The binder covers a surface where a helical stretch of the target meets a neighbouring strand. Acidic side chains cluster at one end of the helical stretch, a leucine and a proline form a nonpolar patch at the other, and the strand offers backbone groups for hydrogen bonding. The target is a stress-response A/B barrel domain-containing protein from Selenastraceae, and the binder is a nanobody of 124 residues. All structures and binding changes described here are computed, not measured.

Target sequence: MAAHVQHVVVIKFQEHTSDDQIAAFFADALEMTKHIPGITKFVHGPNCSPEGLTGDFTHAFIMSFESAAARDGYLPHDKHEEFKAKWLPSVEKIFVIDI

Starting nanobody: QVQLVESGGGLVQAGGSLRLSCAASRRLTSNNVIAWFRQAPGKEREFVAKIDWADGRTTYGDSVKGRFTISRDKGKNTVYLQMDSLKPEDTAVYYCAAFNMRDGGFVIRITAYWGQGTQVTVSS

Backbone model:
């Protein structure tokens, strides 16, 4: 019945964001997933594509939801808003697609 | 470009209150998110509170929920942080930041503008 949703976020961090801060970003994102219902999988990593087709984006994550309703509940969730607010200074640009 | 000027910092005893102001040099728009961050000596910068300029939606860091209130006055192009029930651990330099969230096609670009900071010292 419920269709799965893959929430794909492609990221470029600010030049001043250190490797340690990038690791902390993804650790915080993983911790956030433990407090939000309906998230079934979280994968992340640096771009390893050799094709030269990613522009200057450097990292991505994929957050899997059991349903669109779960994704819709995640978007305004207080823990998600806190995460976004904390990391706004560290991110230069993002691209988001849900499938 | 936007410049931000913080004011209202100072020395206050524990349990007291302060109100910080952040005045923007040009009119803020619906694309703006305004936030307060703080940094104590030897510690990482900590998120305090944010407000979405368009609809006024607020978000707070866990350490300040129930004690701090962020608000905006669109007419004065100013954001406020009311700090109540202050504790010594609230001692920090408080920074106002404005983030402009622009749609550059299908990519969201985030540009940050920072104030110079205002010192808040809470004595026991």
């Amino acid at each position: 019945m419920a269709a799965h949703v893959q929430h794909v976020v492609v990221i470029k961090f600010q030049e001043h964001t250190s490797d340690d801060q990038i690791a902390a970003f993804f650790a915080d994102a993983l911790e956030m997933t433990k407090h939000i219902p309906g998230i079934t999988k979280f994968v992340h990593g640096p771009n390893c594509s050799p094709e030269g087709l990613t522009g200057d984006f450097t990292h991505a994550f994929i957050m899997s939801f059991e349903s669109a309703a779960a994704r819709d509940g995640y978007l305004p969730h207080d823990k998600h808003e806190e995460f976004k607010a904390k990391w706004l200074p560290s991110v230069e640009k993002i691209f988001v697609i849900d499938i | 470009q936007v410049q931000l000027v913080e004011s209202g910092g100072g020395l206050v005893q524990a349990g007291g209150s302060l109100r910080l102001s952040c005045a923007a040099s040009r009119r803020l728009t619906s694309n703006n998110v305004i936030a307060w961050f703080r940094q104590a000596p030897g510690k990482e910068r900590e998120f305090v509170a944010k407000i979405d300029w368009a609809d006024g939606r607020t978000t707070y860091g866990d350490s300040v929920k129930g004690r701090f209130t962020i608000s905006r006055d669109k007419g004065k192009n100013t954001v406020y942080l009311q700090m109540d029930s202050l504790k010594p651990e609230d001692t920090a330099v408080y920074y106002c930041a404005a983030f402009n969230m622009r749609d550059g096609g299908f990519v969201i670009r985030i540009t940050a503008y920072w104030g110079q900071g205002t010192q808040v010292t809470v004595s026991s």

Residues are numbered sequentially along each chain, not by an antibody scheme. At the start, the binder's Lys50 and Arg57 in CDR2 form salt bridges with target Glu81, and its framework Lys65 pairs with target Glu82. Framework residues Phe37, Arg45 and Trp114 gather around target Pro89, while CDR3 covers target Leu88 and runs along the strand from Glu92 to Phe95. This design is the first lead.

In trial 1, the CDR3 mutation F99L is predicted to weaken binding. The binder's Phe99 rests against both Leu88 and Pro89 of the target, whereas leucine reaches only Pro89. Although binder Ile110 gains contact with target Lys93, the broad aromatic ring seems better suited to spanning the nonpolar patch.

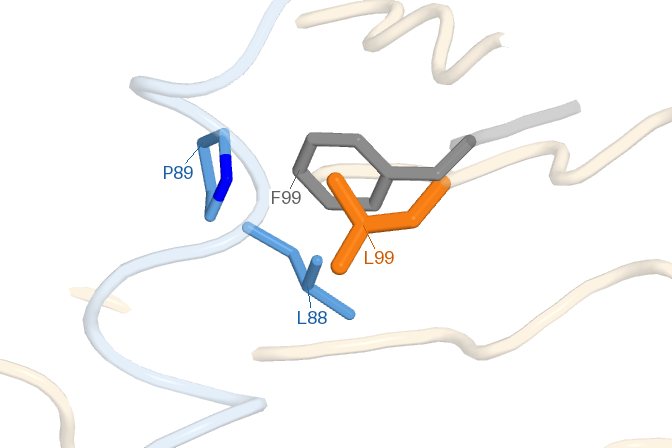
F99L is shown beside target Leu88 and Pro89, with the old side chain gray, the new one orange and target residues blue. In every panel, a dashed line is a polar contact in that particular model; the discussion ignores those that don't recur across predictions.

Trial 2 combines F99L with I108V and ranks lower than the current lead. Leu99 again misses target Leu88. At CDR3 position 108, valine keeps the backbone hydrogen bond to target Ile94 but, being one carbon smaller, loses the packing against it. Other contacts shift too, including the loss of the salt bridge to target Glu82, and the cost of I108V alone is unknown.

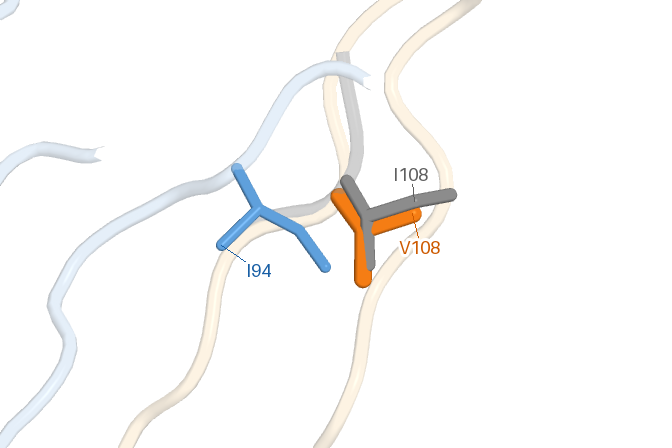
I108V is shown beside target Ile94.

V33R, in trial 3, is predicted to be neutral and is not kept. Valine and arginine alike only graze target Leu88 from this CDR1 position, and the added charge finds no partner.

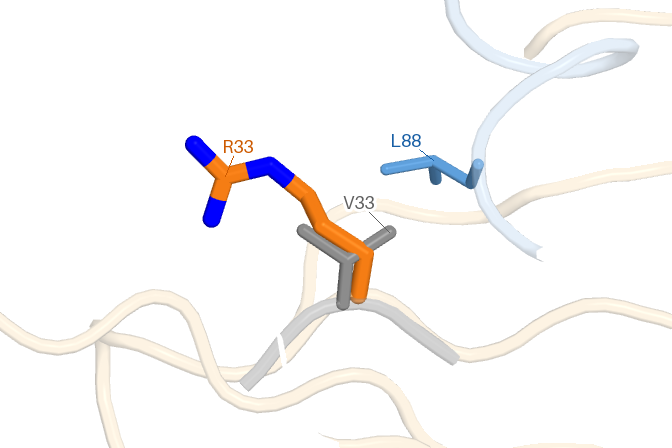
V33R is shown near target Leu88.

Trial 4 makes R109E, which ranks level with the current lead. Arg109 in CDR3 lies against target Lys93, placing two positive charges close together. Glutamate keeps the contact and removes the like-charge pairing, so that repulsion probably costs little. Arginine stays.

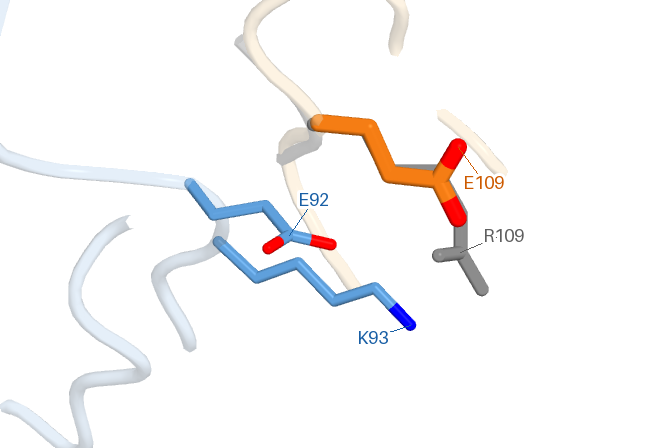
R109E appears with target Glu92 and Lys93.

With M101H and R109W together, trial 5 comes out far behind in the prediction. In the current lead, these CDR3 positions touch target Leu88 and Lys93, respectively. Both flexible chains give way to rigid rings, but the variant cannot be placed reliably on the target, so contacts cannot explain the loss or assign it to either mutation.

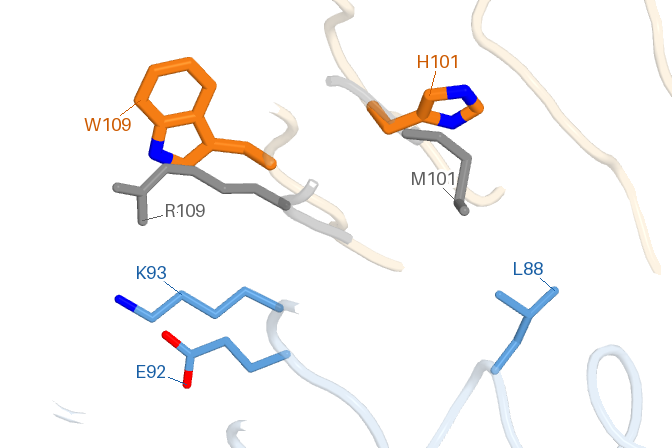
R109W and M101H are laid onto the earlier design's pose, beside target Leu88, Glu92 and Lys93.

Trial 6 pairs F99Y with I110L and is predicted to weaken binding greatly. The binder's Phe99 and Ile110 both press on target Leu88, and Ile110 also meets target Val91 and shares a backbone hydrogen bond with Glu92. Altering two residues on the same patch may disturb its fit, although no dependable model of the complex is available to confirm this.

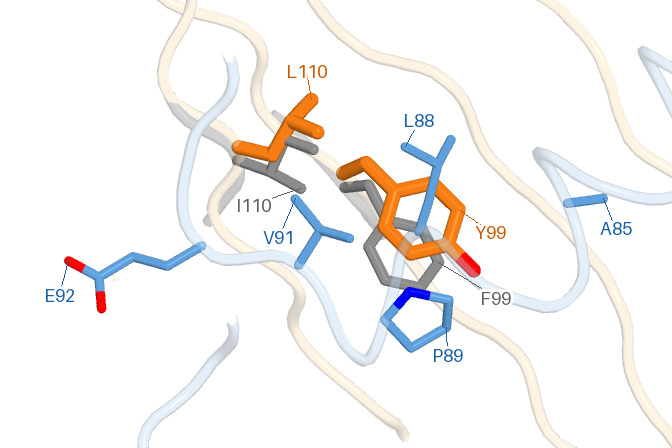
I110L and F99Y appear with target Ala85, Leu88, Pro89, Val91 and Glu92.

F106R and A112Q, both in CDR3, come out ahead in the prediction in trial 7. Arginine lies against target Phe95, as the phenylalanine did before it. Ala112 has no lasting contact, but the longer glutamine reaches target Pro89, packing against it and donating a hydrogen bond to its backbone. That new attachment is a plausible source of the gain, though the trial does not separate the two mutations. Both are carried into the current lead.

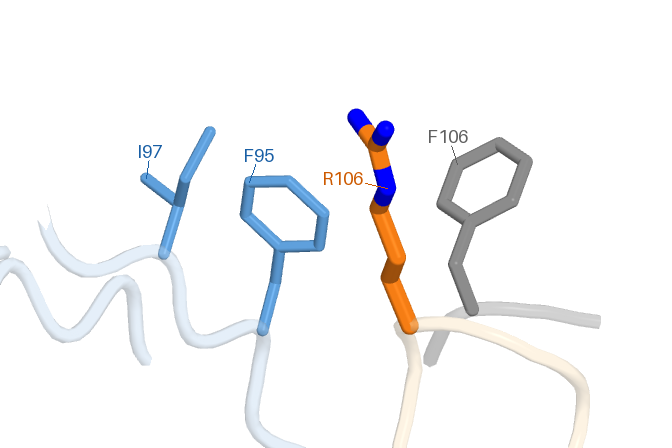
F106R is shown with target Phe95 and Ile97.

In trial 8, T59K is predicted to be deleterious. Thr59 in CDR2 sits against target Glu81 and Glu82. Lysine keeps the Glu81 contact and forms a salt bridge with target Asp78, but the binder's Arg57 loses its own bridge to Asp78, its packing on Glu81 and its hydrogen bond to the backbone of target Pro76. The added charge appears to compete with a neighbour that already serves this acidic patch.

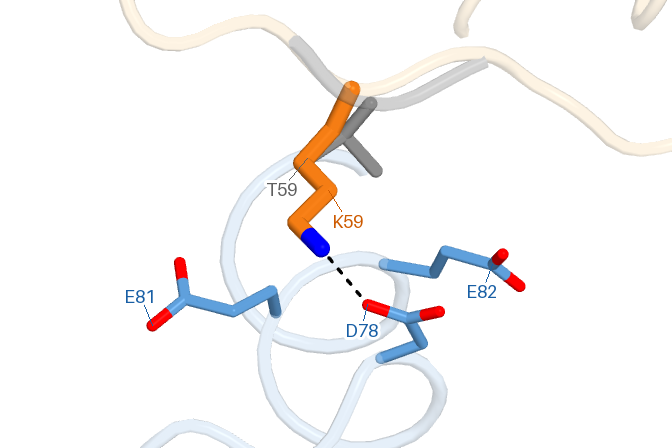
T59K is shown among target Asp78, Glu81 and Glu82.

Trial 9 introduces V107I and Q112V, and the variant ranks lower. At position 107, isoleucine touches the same target residues as valine: Phe57, Lys93 and Phe95. Val112, short and lacking a side-chain amide, gives up both the hydrogen bond and the packing at target Pro89, and binder Arg45 loses contact with that proline as well. These losses point to position 112, without isolating it.

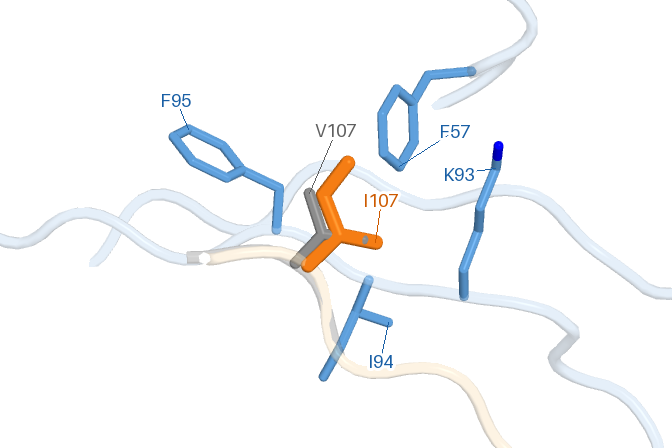
V107I appears with target Phe57, Lys93, Ile94 and Phe95.

The combination of F99V and M101F in trial 10 is predicted to be strongly deleterious. Both original residues contact target Leu88, and the mutations in effect move the aromatic ring two positions along CDR3. The new ring apparently cannot stand in for the old one, but the binding arrangement is too uncertain to show why.

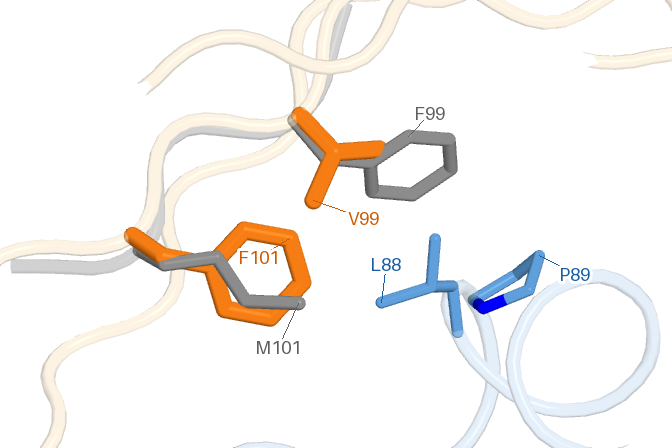
M101F and F99V are laid onto the earlier design's pose, beside target Leu88 and Pro89.

Trial 11 tests F99Y alone, which comes out behind in the prediction. Tyrosine preserves the packing on target Leu88 and Pro89 and adds a hydrogen bond to the backbone of target Ala85. Elsewhere, binder Arg109 gains packing on target Lys93, while Arg45 loses target Pro89 and Thr59 loses target Glu81. Accommodating the hydroxyl may shift the interface at a cost greater than the new bond repays.

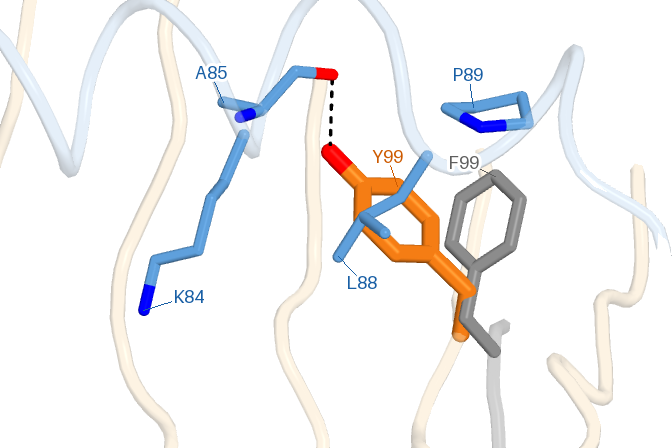
F99Y is shown with target Lys84, Ala85, Leu88 and Pro89.

R109K leaves predicted binding about the same in trial 12 and is not adopted. In the current lead, Arg109 forms a salt bridge with target Glu92 while lying near the positive Lys93, and lysine only brushes the two. Attraction and repulsion may roughly cancel, or, as the earlier glutamate also suggests, charge here may matter little.

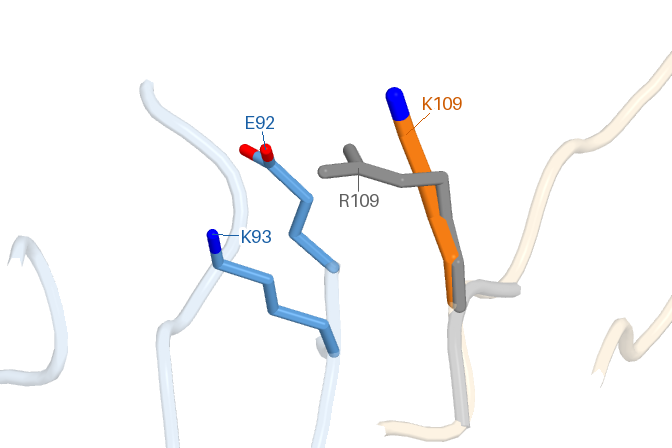
R109K is shown beside target Glu92 and Lys93.

Trial 13, with R106H and V107I, is predicted to be neutral. Histidine takes over the contact with target Phe95, and isoleucine retains those with target Phe57, Lys93 and Phe95. Neither mutation is kept, but the tolerance of Ile107 here adds to the suspicion that Q112V caused the loss in trial 9.

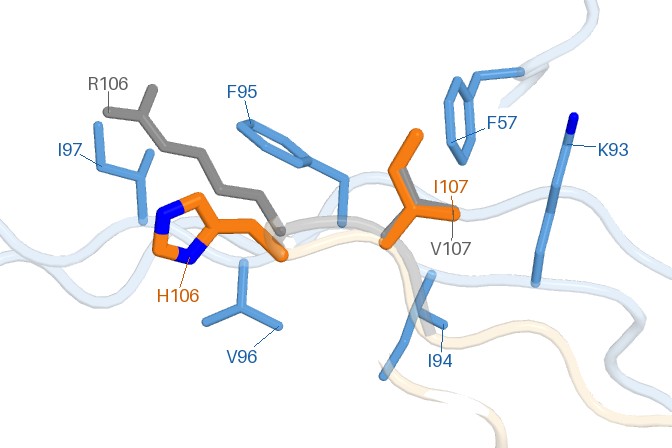
V107I and R106H appear with target Phe57 and the stretch from Lys93 to Ile97.

In trial 14, R106G is predicted to strengthen binding, and it joins Gln112 in the current lead. The arginine's packing on target Phe95 disappears, and glycine makes only glancing contact with target Ile94 and Phe95. The contacts therefore do not explain the gain. One possibility is that glycine's backbone freedom and lack of bulk let CDR3 settle more easily along the strand.

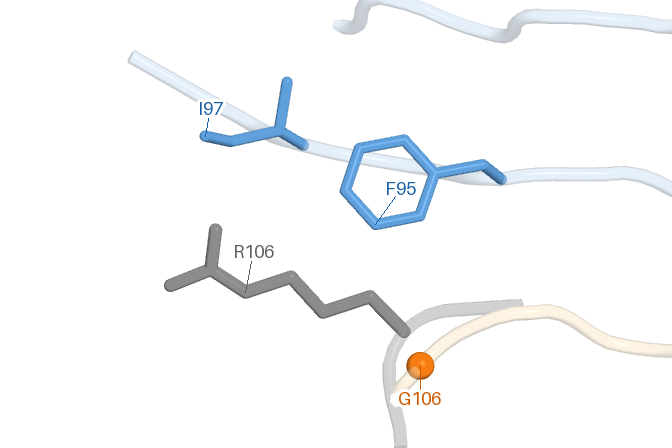
R106G is shown near target Phe95 and Ile97.

G106Q, in trial 15, ranks far lower. Glutamine restores packing against target Phe95, a contact that phenylalanine, arginine and histidine also make. Touching this ring is evidently no guarantee of a better prediction, and the result fits a preference for glycine in the loop, although the contacts do not account for so large a drop.

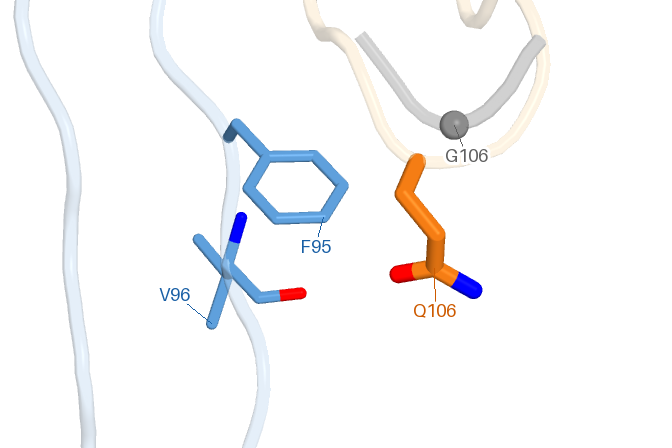
G106Q is shown with target Phe95 and Val96.

Trial 16 brings together I110L and Q112E and falls far behind in the prediction. Leu110 keeps the backbone hydrogen bond to target Glu92 but no longer packs against Leu88 and Val91, suggesting that the position of the side chain's branch matters. Glu112 only skims target Gln14, His16 and Pro89, and its carboxylate cannot donate the hydrogen bond that glutamine gave to the proline's backbone. Either loss, or both, could be responsible.

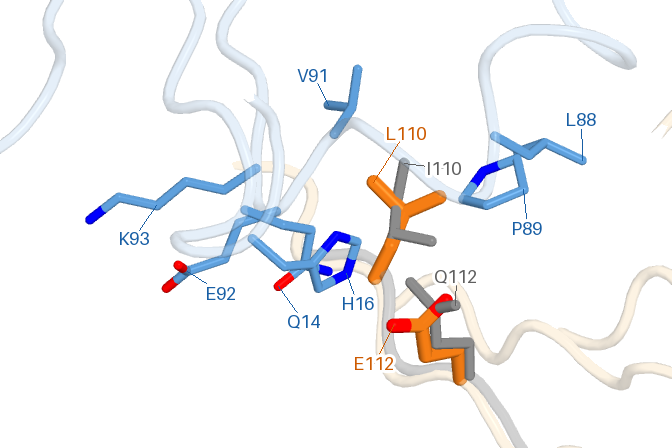
I110L and Q112E appear with target residues including Gln14, His16, Leu88, Pro89, Val91 and Glu92.

On its own, I110Y is predicted to weaken binding in trial 17. Tyrosine retains the packing on target Leu88 and Val91 and the backbone bond to Glu92, so no missing contact explains the result. A large ring with a polar tip may simply fit this nonpolar site less well than compact isoleucine.

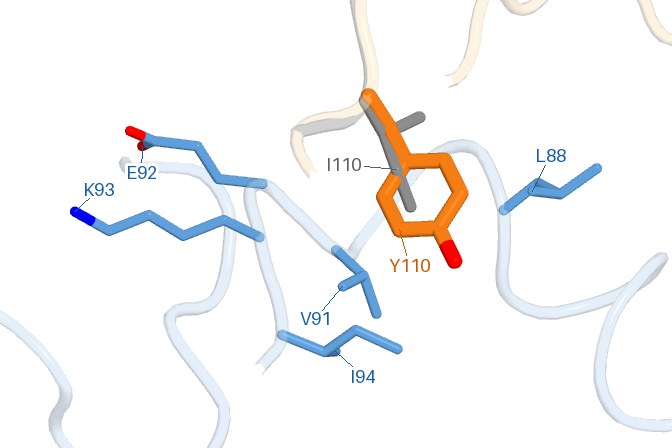
I110Y is shown with target Leu88 and the stretch from Val91 to Ile94.

Trial 18 combines V33M with R57T and ranks lower than the current lead. Methionine, like valine, scarcely reaches target Leu88. Threonine at position 57 is short and uncharged, and it forfeits the arginine's salt bridges to target Asp78 and Glu81 along with the hydrogen bond to the backbone of Pro76. R57T is the likelier cause, though it is not tested alone.

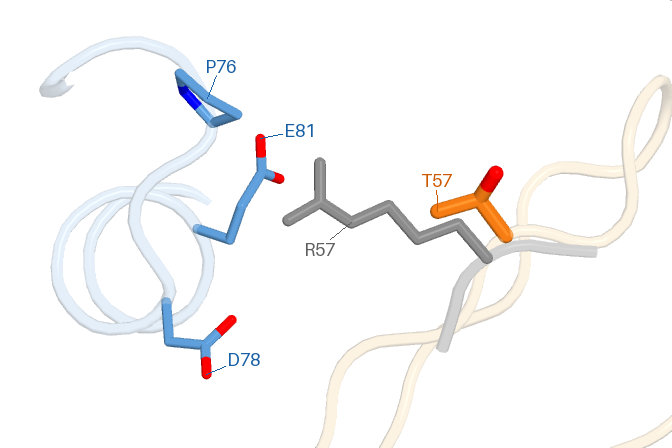
R57T is shown near target Pro76, Asp78 and Glu81.

The best design overall is the one from trial 14, which differs from the start by F106G and A112Q. It ranks far higher than the starting nanobody in the prediction, and its interface is modelled with confidence.

Final nanobody: QVQLVESGGGLVQAGGSLRLSCAASRRLTSNNVIAWFRQAPGKEREFVAKIDWADGRTTYGDSVKGRFTISRDKGKNTVYLQMDSLKPEDTAVYYCAAFNMRDGGGVIRITQYWGQGTQVTVSS

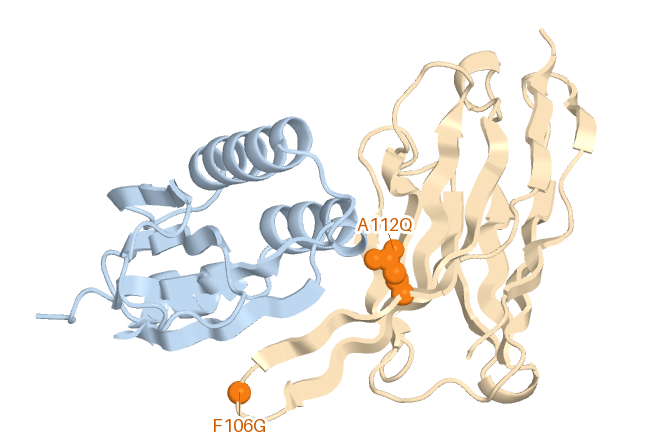
The whole final complex is shown with the target pale blue, the binder pale orange and the side chains that differ from the start as orange spheres.

Against this target, the predictions favor a binder that covers Leu88, Pro89 and Val91 with closely fitting nonpolar side chains. Phenylalanine at binder position 99 and isoleucine at 110 do this, supported by framework Phe37, Arg45 and Trp114 around the proline and by Phe47 on the adjoining helix. Glutamine is favored at 112, where it can donate a hydrogen bond to the proline's backbone. Along the target strand, binder Ile108 and Ile110 pair backbone to backbone with Ile94 and Glu92, and glycine is preferred at 106. The target's acidic Asp78, Glu81 and Glu82 are met by the long, positive side chains of binder Lys50, Arg57 and Lys65.

The predictions tolerate arginine at binder position 33 and either charge at 109. They disfavor shrinking Phe99 or adding a hydroxyl to it, reshaping Ile110, putting glutamine at 106 and placing another positive charge at 59 beside Arg57. Variants that give up Arg57 or Gln112 also rank lower, though each carries a second mutation.